# Mutating an antibody Fv against a NifU N-terminal domain protein

Target, a gammaproteobacterial NIF system FeS cluster assembly NifU N-terminal domain-containing protein: MEYWEQKPRFEIKEDGTIVSRMGTQTNCGGIASIRVRLARTTGTGITFCATQKPDWEGGKFGALVPGSAMPSSMREAVFEGAQAAYQRLGLNEGFLFELIEALVHPSDARDSKFRLAGEQAFTRWIEQQA

Starting Fv: VH: QVQLQQSGPELVRPGASVKMSCKASGYTVNFFVDHWVKQRPGQALEWIGMINSRGGRTTLNQKFRGKATLNVDKSSNTAYMQLSSLTSEDSAVYYCARPQSLLMYWGQGTTLTVSS VL: DIQMTQSPASLSASVGETVTITCRASENIRDYLTWYQQKQGKSPQLLVYNADILAEGVPSRFSGSGSGTQFSLKINSLQPEDFGGYFCQHHKTPPLTFGGGTKLEVK

Folding the sequences together gives this model.
């Protein structure tokens, strides 16, 4: 088993950010790991953004990247997953979904697992909201 | 462990209404979506609809509009389905199901028999 | 509405055989496909969610695959407890329709 499989699929960190992980290296469908921040807002729908790091020059200590530096298809998949969850849950409130960073594995990253990671992040976070 | 407990079997006459319930235990979420599913003996599952616990928003399969009415009591973690104007076609097992943490949990089913 | 076409409707096989059950969606549902097992007189039990992720406790001889409109459930080396009913369901947009089911029977 890869060490990454020993980490929980969903975790709310002490700073309130959320880590969402999907897939394993033994799953031919790929792997994804994201860290996000979710909050209630006014209005309806989800406002999506990705954390910028203007001085980032590429992965220096592994595959962790700021949300804005993810391959665009994977970032869009994260947002699509969260949007799909919003619709399936029948929500009509406002939320902010900020993609802070992701672990983009050089060979095992897949859009489909990032979509699931986004879906999990939103779904499990909303389940805990009062 | 999420557990869904449905109300007991019902034997009713044609034209009557029936209300069945689905109560959850074993989880700490403050928001849920409850789905209802029909299965006649030896037949495939039919999705009836869903209701969320935040504001009671309901989405029904068009086939069941006018037949099924969904309600929720968030404080007791209980969802309800009322079936009206019952006919023999409504005789079936009715399941509740709830997605939680991207999994799907099912109740044990409520058997409804509509008999003259 | 999205229609789910499941095949075969029934399937006879012996213990130790490998079988494959398929579902086809009438439109692209990406990976929003779930497989259930249903034993006679029991409620459905989750096998595979989102096309290819095994639920907790499901034996590794089960595997799901597919995306878009074409999906498969494969059961390697059938065991006696694997005989029963199998259903797919999509969860892309309401109504969340089911496939017609497959009865897997011992030969």
């Amino acid at each position: 088993m890869e060490y990454w499989e020993q980490k929980p699929r969903f975790e709310i960190k002490e700073d309130g950010t959320i880590v969402s992980r999907m897939g394993t290296q033994t799953n031919c469908g790929g792997i994804a790991s994201i860290r996000v921040r979710l909050a209630r807002t006014t209005g309806t729908g989800i406002t999506f953004c990705a954390t910028q790091k203007p001085d980032w020059e590429g992965g220096k200590f592994g595959a962790l990247v700021p949300g804005s530096a993810m391959p665009s298809s994977m970032r869009e998949a994260v947002f699509e997953g969260a949007q799909a969850a919003y619709q399936r849950l029948g929500l009509n409130e406002g939320f902010l979904f900020e993609l802070i960073e992701a672990l983009v594995h050089p060979s095992d990253a897949r859009d489909s697992k990032f979509r699931l990671a986004g879906e999990q992040a939103f779904t499990r976070w909303i389940e805990q909201q009062a | 462990q999420v557990q869904l407990q449905q109300s007991g079997p019902e034997l009713v006459r044609p034209g009557a209404s029936v209300k069945m319930s689905c109560k959850a235990s074993g989880y700490t979420v403050n928001f849920f979506v409850d789905h209802w599913v029909k299965q006649r003996p030896g037949q495939a599952l039919e999705w009836i609809g869903m209701i969320n616990s935040r504001g009671g928003r309901t989405t029904l399969n068009q086939k069941f509009r006018g037949k099924a009415t969904l309600n929720v009591d968030k404080s007791s973690n209980t969802a309800y389905m009322q079936l009206s104007s019952l006919t023999s076609e409504d005789s079936a097992v009715y399941y509740c199901a709830r997605p939680q943490s991207l999994l799907m949990y099912w109740g044990q089913g409520t058997t409804l028999t509509v008999s003259s | 509405d999205i229609q789910m076409t499941q095949s075969p409707a029934s399937l006879s096989a012996s213990v130790g055989e490998t079988v494959t059950i398929t579902c086809r969606a009438s439109e692209n549902i990406r990976d929003y496909l779930t497989w259930y097992q249903q034993k006679q007189g029991k409620s459905p039990q989750l096998l595979v969610y989102n096309a290819d992720i095994l639920a907790e406790g499901v034996p590794s001889r089960f595997s799901g695959s597919g995306s878009g409109t074409q999906f498969s459930l494969k059961i390697n080396s059938l065991q006696p407890e694997d005989f029963g009913g199998y259903f797919c369901q999509h969860h892309k947009t309401p109504p969340l329709t089911f496939g017609g089911g497959t009865k897997l029977e011992v030969k």

The site centers on two target helices, one bearing E80, A84 and R88, the other R115, L116, E119, Q120 and E127. The G90–E93 loop and the C-terminal tail adjoin them. Binder residues are marked VH or VL, unmarked residues are the target's, and each chain is numbered sequentially.

All structures and binding outcomes here are computed, not measured. Each design is built on and compared with the reference, the best design so far.

## CDR-H3 and CDR-L1 on the helices

Problem: VH Q100 grazes E127, while VH S101 hydrogen-bonds to it and rests on R124. Does VH Q100Y/S101Y undermine what the reference does well?

Solution: Yes, predicted binding falls sharply. No reliable pose emerges. Two adjacent rings may crowd the helix, but neither can be blamed alone.

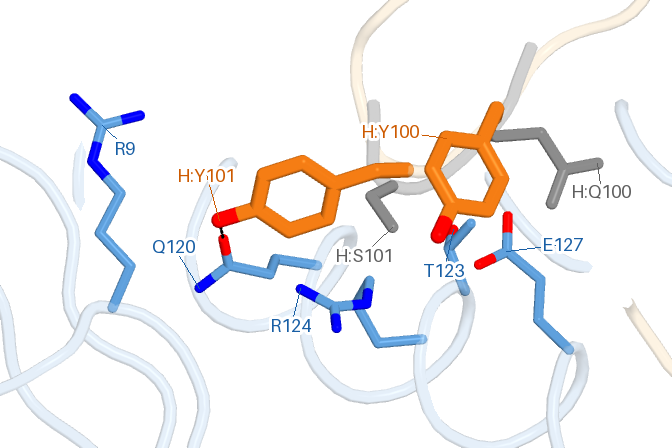
VH Q100Y/S101Y near Q120, R124 and E127, with old side chains gray, new ones orange and target residues blue. Each close-up shows one of several predicted models, with close polar atoms joined by dashes; a bond that most other predictions lack is treated as absent in the text.

Problem: Which way does binding move with VH Q100N, at that same light contact with E127?

Solution: Downward, in the prediction. The pose is uncertain, and so slight a contact hardly explains the loss.

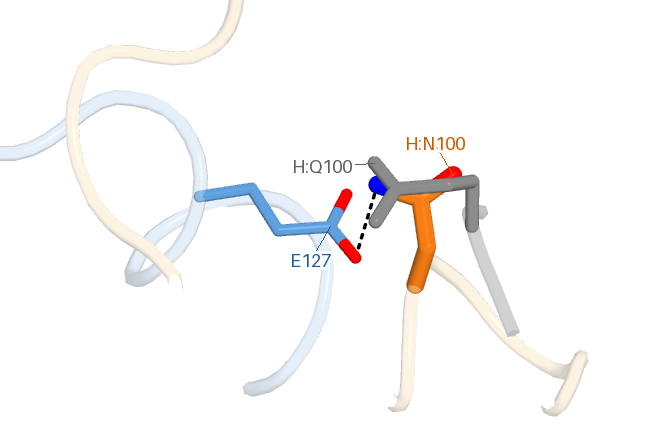
VH Q100N beside E127.

Problem: VL Y32 lies against A84 and R115. Would VL Y32N lose grip on the target?

Solution: Yes, its predicted grip loosens greatly, with no dependable pose. A small polar amide probably cannot replace a ring's broad contact with alanine and the arginine stem.

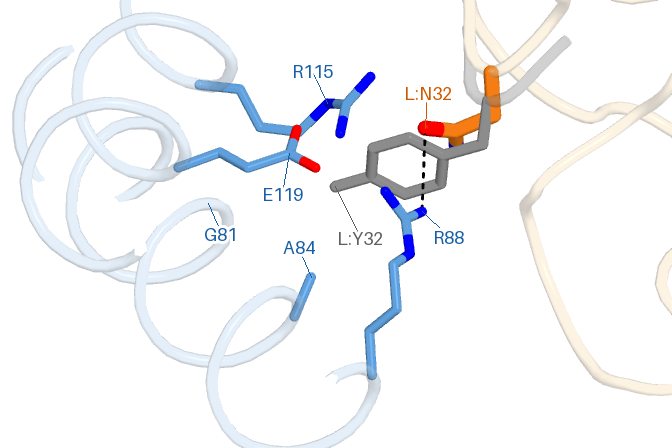
VL Y32N with A84, R88 and R115.

## CDR-H1 and the target's tail

Problem: VH N30 touches the terminal A130. How does VH N30K alter the interaction?

Solution: The modelled interaction is enhanced, and this design becomes the reference. VH K30 lies along Q128, Q129 and A130, and both it and VH F31 gain backbone hydrogen bonds to E127's backbone. The longer side chain may help settle the loop against the helix end.

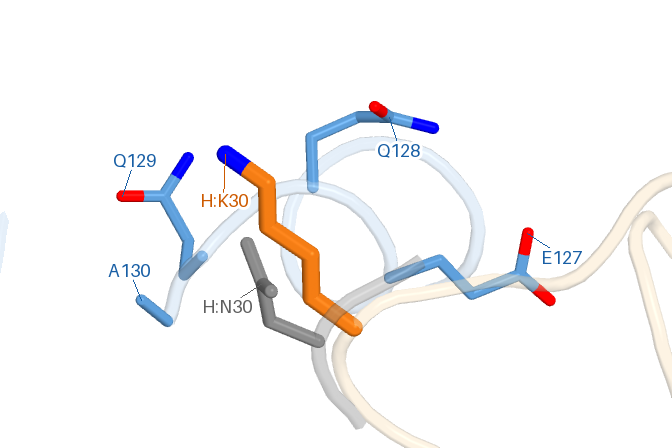
VH N30K with E127 through A130.

Problem: Besides its backbone bond, VH F31 contacts L89, L91, I126 and E127, while VH L102 meets E119, Q120 and T123. Would VH F31I/L102I make binding worse or better?

Solution: Much worse, by prediction, and the pose is unresolved. Both sites stay hydrophobic, so shape probably matters, though the two effects cannot be separated.

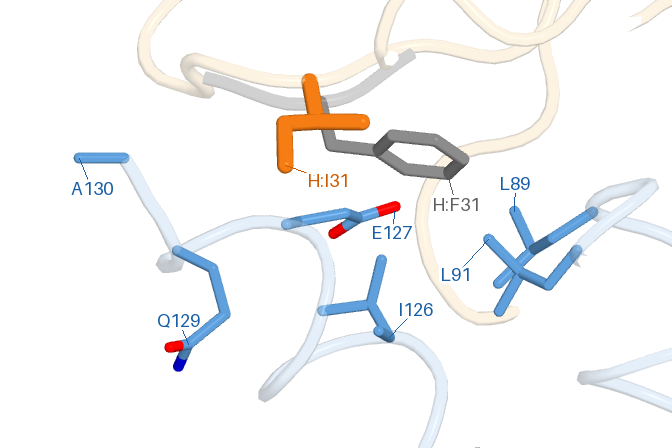
VH F31I with L89, L91, I126 and E127.

Problem: VH V29 rests on E127, and VH K30 follows the tail. Does VH V29W/K30L undermine the reference?

Solution: Yes, severely, in the computed result. No trustworthy pose is found. Tryptophan's bulk, the loss of lysine, or both could be responsible.

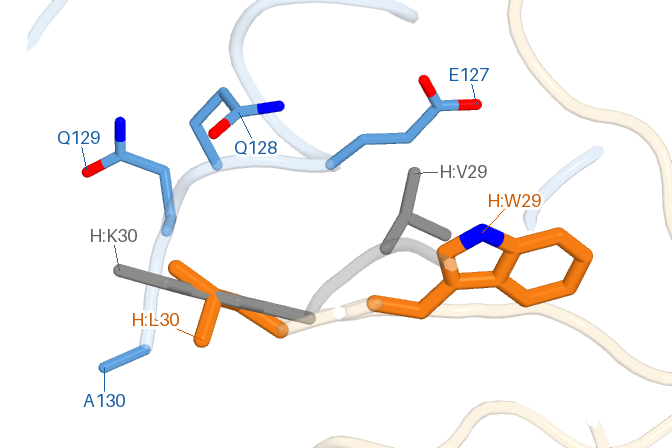
VH V29W/K30L beside E127 through A130.

## CDR-L2 and the loops around L89

Problem: In the reference, VL N50 touches L116 and hydrogen-bonds to E119. Which way does binding move with VL N50D?

Solution: Predicted binding moves downward. Both contacts vanish, and aspartate puts a negative charge near E119, likely trading a hydrogen bond for repulsion.

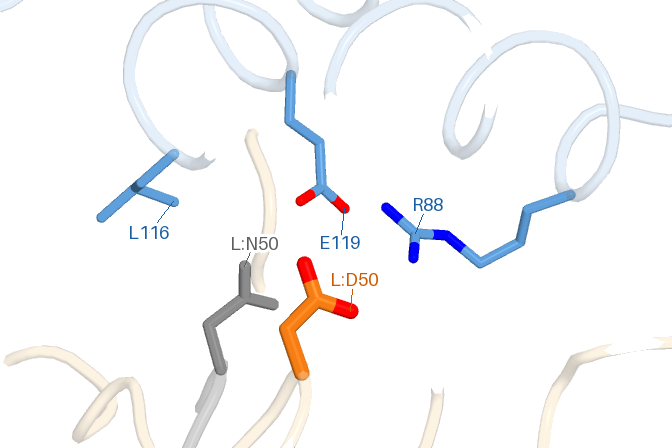
VL N50D with R88, L116 and E119.

Problem: VH V33 sits against L89. Would VH V33F lose grip?

Solution: Yes, a much looser grip is expected. The model finds no convincing pose, perhaps because a space suited to valine cannot hold a ring.

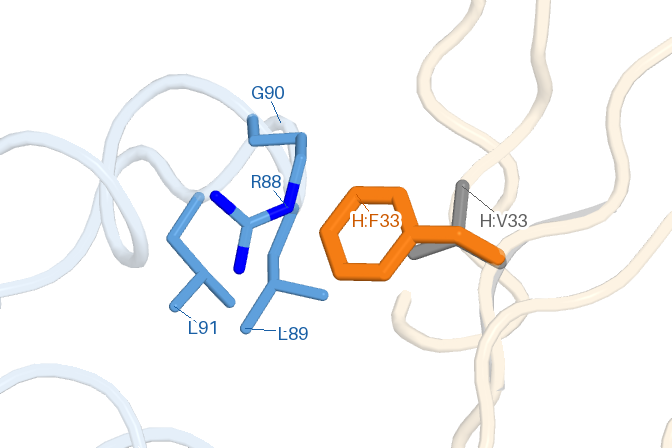
VH V33F, laid onto the earlier design's pose, near R88 through L91.

Problem: VH Y27 brushes Q128, and VH N52 hydrogen-bonds to the backbone of L89 and G90. How does VH Y27Q/N52P alter the interaction?

Solution: Its predicted strength is about the same, so the reference stays. VH Q27 makes no stable contact, and VH P52, which cannot donate hydrogen bonds, only skims L89. VH R54 and VH R57 also lose bonds to the target backbone, while VL R30 gains contact with R115. The contacts do not explain why these losses cost so little.

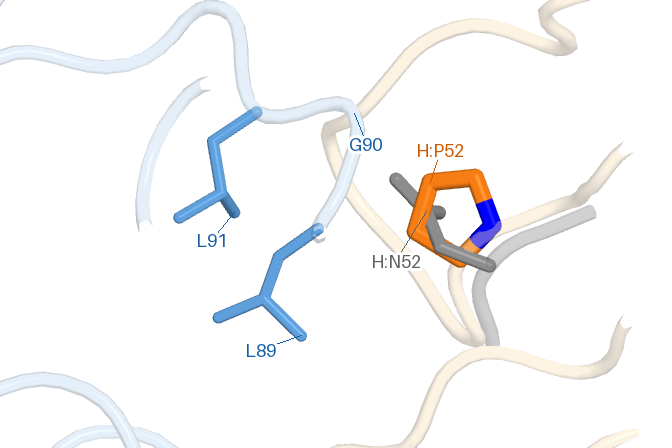
VH N52P with L89, G90 and L91.

Problem: VH K30 lines the tail, while VH R57 touches G90 and N92 and bonds to the backbone of G90 and L91. Would VH K30R/R57Y be worse or better?

Solution: Worse, as modelled. VH R30 keeps the E127 bond but leaves Q128, and VH Y57 keeps the packing without the hydrogen bonds. The bonds from VH F31 to E127 and VH R54 to Q129 also disappear. This thinner network may explain the decline, and either mutation could contribute.

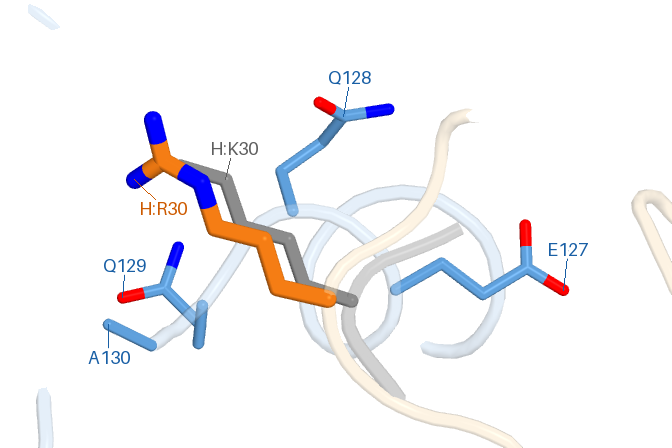
VH K30R with E127 through A130.

## CDR-H3 and the light chain around L116

Problem: VH S101 still bonds to E127 and rests on R124. Does VH S101T undermine the reference?

Solution: Yes, predicted binding weakens. Threonine moves to L116 and Q120, and VH L102 loses E119, Q120 and T123. VH Q100 picks up E127 and VL Y49 reaches E119, but the shifted loop apparently gives up more than this small side chain recovers.

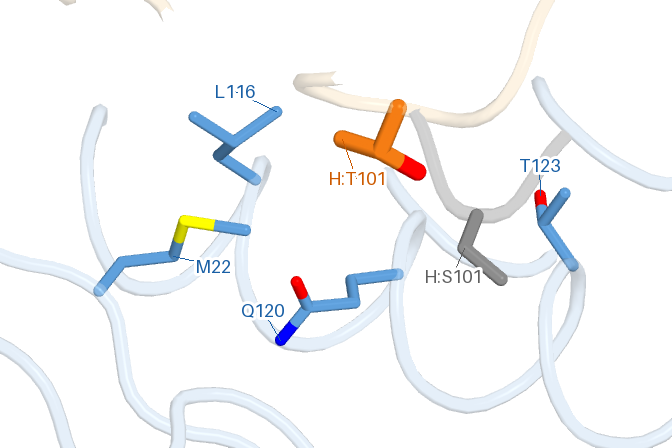
VH S101T, with the old binder laid onto the new pose, near M22, L116 and Q120.

Problem: VH L102 contacts E119, Q120 and T123. VL Y32, between A84 and R115, also bonds to E80's backbone in the reference. Where does binding go with VH L102Y/VL Y32N?

Solution: Steeply downward, in the prediction, with no settled pose. VL Y32N was already very costly alone, so this says little about VH Y102.

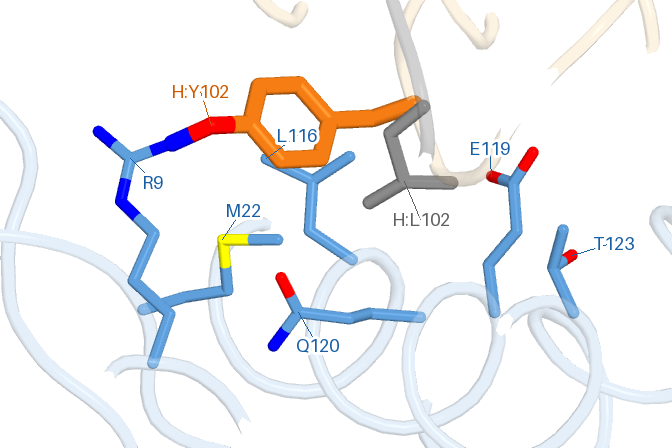
VH L102Y with L116, E119, Q120 and T123.

Problem: Would VL Y32F, at that same position by E80, A84 and R115, lose grip?

Solution: No, its predicted grip tightens, and it becomes the reference. The E80 bond goes, but the ring keeps A84 and R115 and adds G81. VL R30 gains contact with R115 and VL D31 with S112, although VH F31 and VH R54 lose their bonds to E127 and Q129. Taken with the asparagine result, this suggests that the ring matters and the hydroxyl is dispensable.

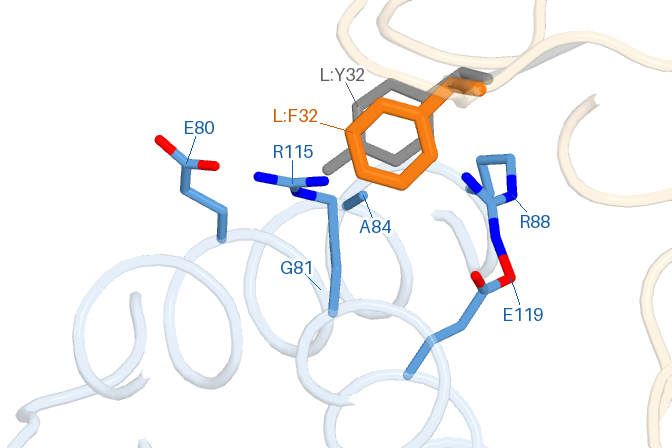
VL Y32F with E80, G81, A84 and R115.

Problem: VH L102 now lies on L116, E119 and Q120. How does VH L102V alter the interaction?

Solution: The computed interaction is greatly diminished. Valine touches the same residues, so the contacts do not explain it. A shorter, β-branched side chain may fit less snugly or strain the loop.

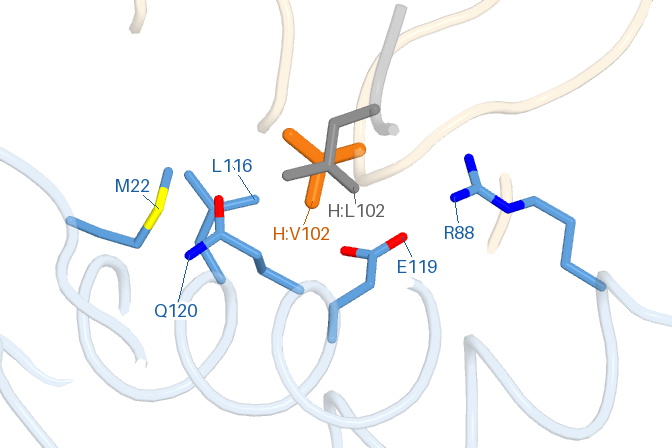
VH L102V with L116, E119 and Q120.

Problem: VH S101 engages R124 and E127, and VL D52 forms a salt bridge with K113. Would VH S101F/VL D52F be worse or better?

Solution: Better, by prediction, and both mutations are kept. The E127 bonds and the salt bridge go. VH F101 spreads across M22, L116, E119, Q120 and R124, while VL F52 merely grazes N27 and C28. VL Y49 gains E119 and VL I53 gains L116, as VH L102 leaves E119 and Q120 and VH K30 leaves A130.

Burying the VH ring plausibly drives the gain, but neither mutation is tested alone. The earlier tyrosine here came with VH Q100Y, so it does not show that rings are unwelcome.

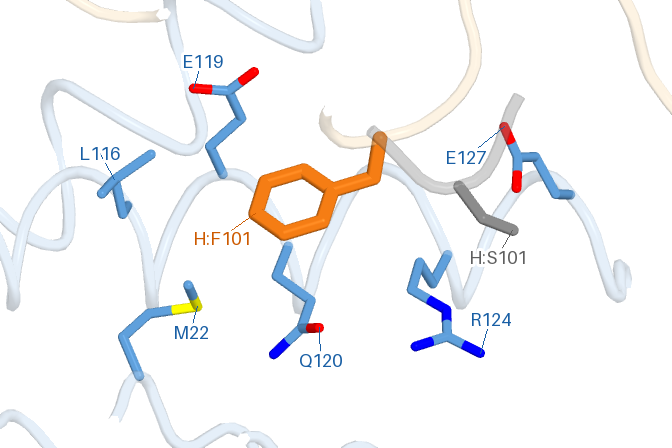
VH S101F with M22, L116, E119, Q120 and R124.

## The whole interface

The best design carries VH N30K/S101F and VL Y32F/D52F. It has a confidently modelled interface and is predicted to bind far better than the start.

Final Fv: VH: QVQLQQSGPELVRPGASVKMSCKASGYTVKFFVDHWVKQRPGQALEWIGMINSRGGRTTLNQKFRGKATLNVDKSSNTAYMQLSSLTSEDSAVYYCARPQFLLMYWGQGTTLTVSS VL: DIQMTQSPASLSASVGETVTITCRASENIRDFLTWYQQKQGKSPQLLVYNAFILAEGVPSRFSGSGSGTQFSLKINSLQPEDFGGYFCQHHKTPPLTFGGGTKLEVK

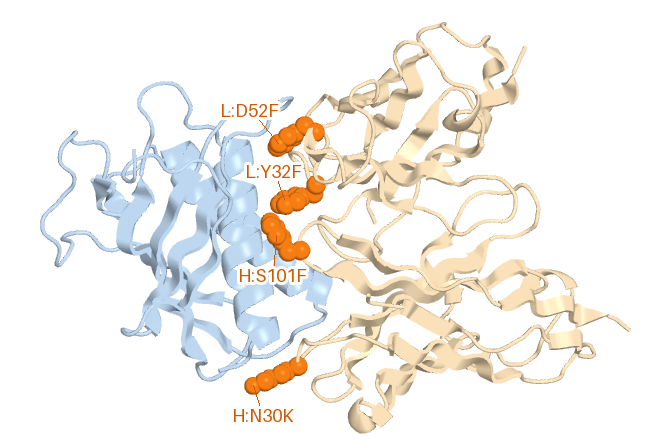
The final complex, with the target pale blue, the binder pale orange and the changed side chains as orange spheres.

The predictions favor phenylalanine at VL 32 against G81, A84 and R115 and, in company with VL F52, at VH 101 against M22 and the L116–R124 stretch. They favor lysine at VH 30 by the tail, a compact valine at VH 33 on L89, and a neutral amide at VL 50 near E119. VH F31 on the L89/L91/I126 patch is worth retaining, though it is never mutated alone. Salt bridges at the rim pair VH R54 with E93, VL R30 with E80, and VL D31 with R115.

The predictions disfavor an acid at VL 50, a small polar residue at VL 32, a ring at VH 33, threonine at VH 101, and shortening VH Q100 or VH L102.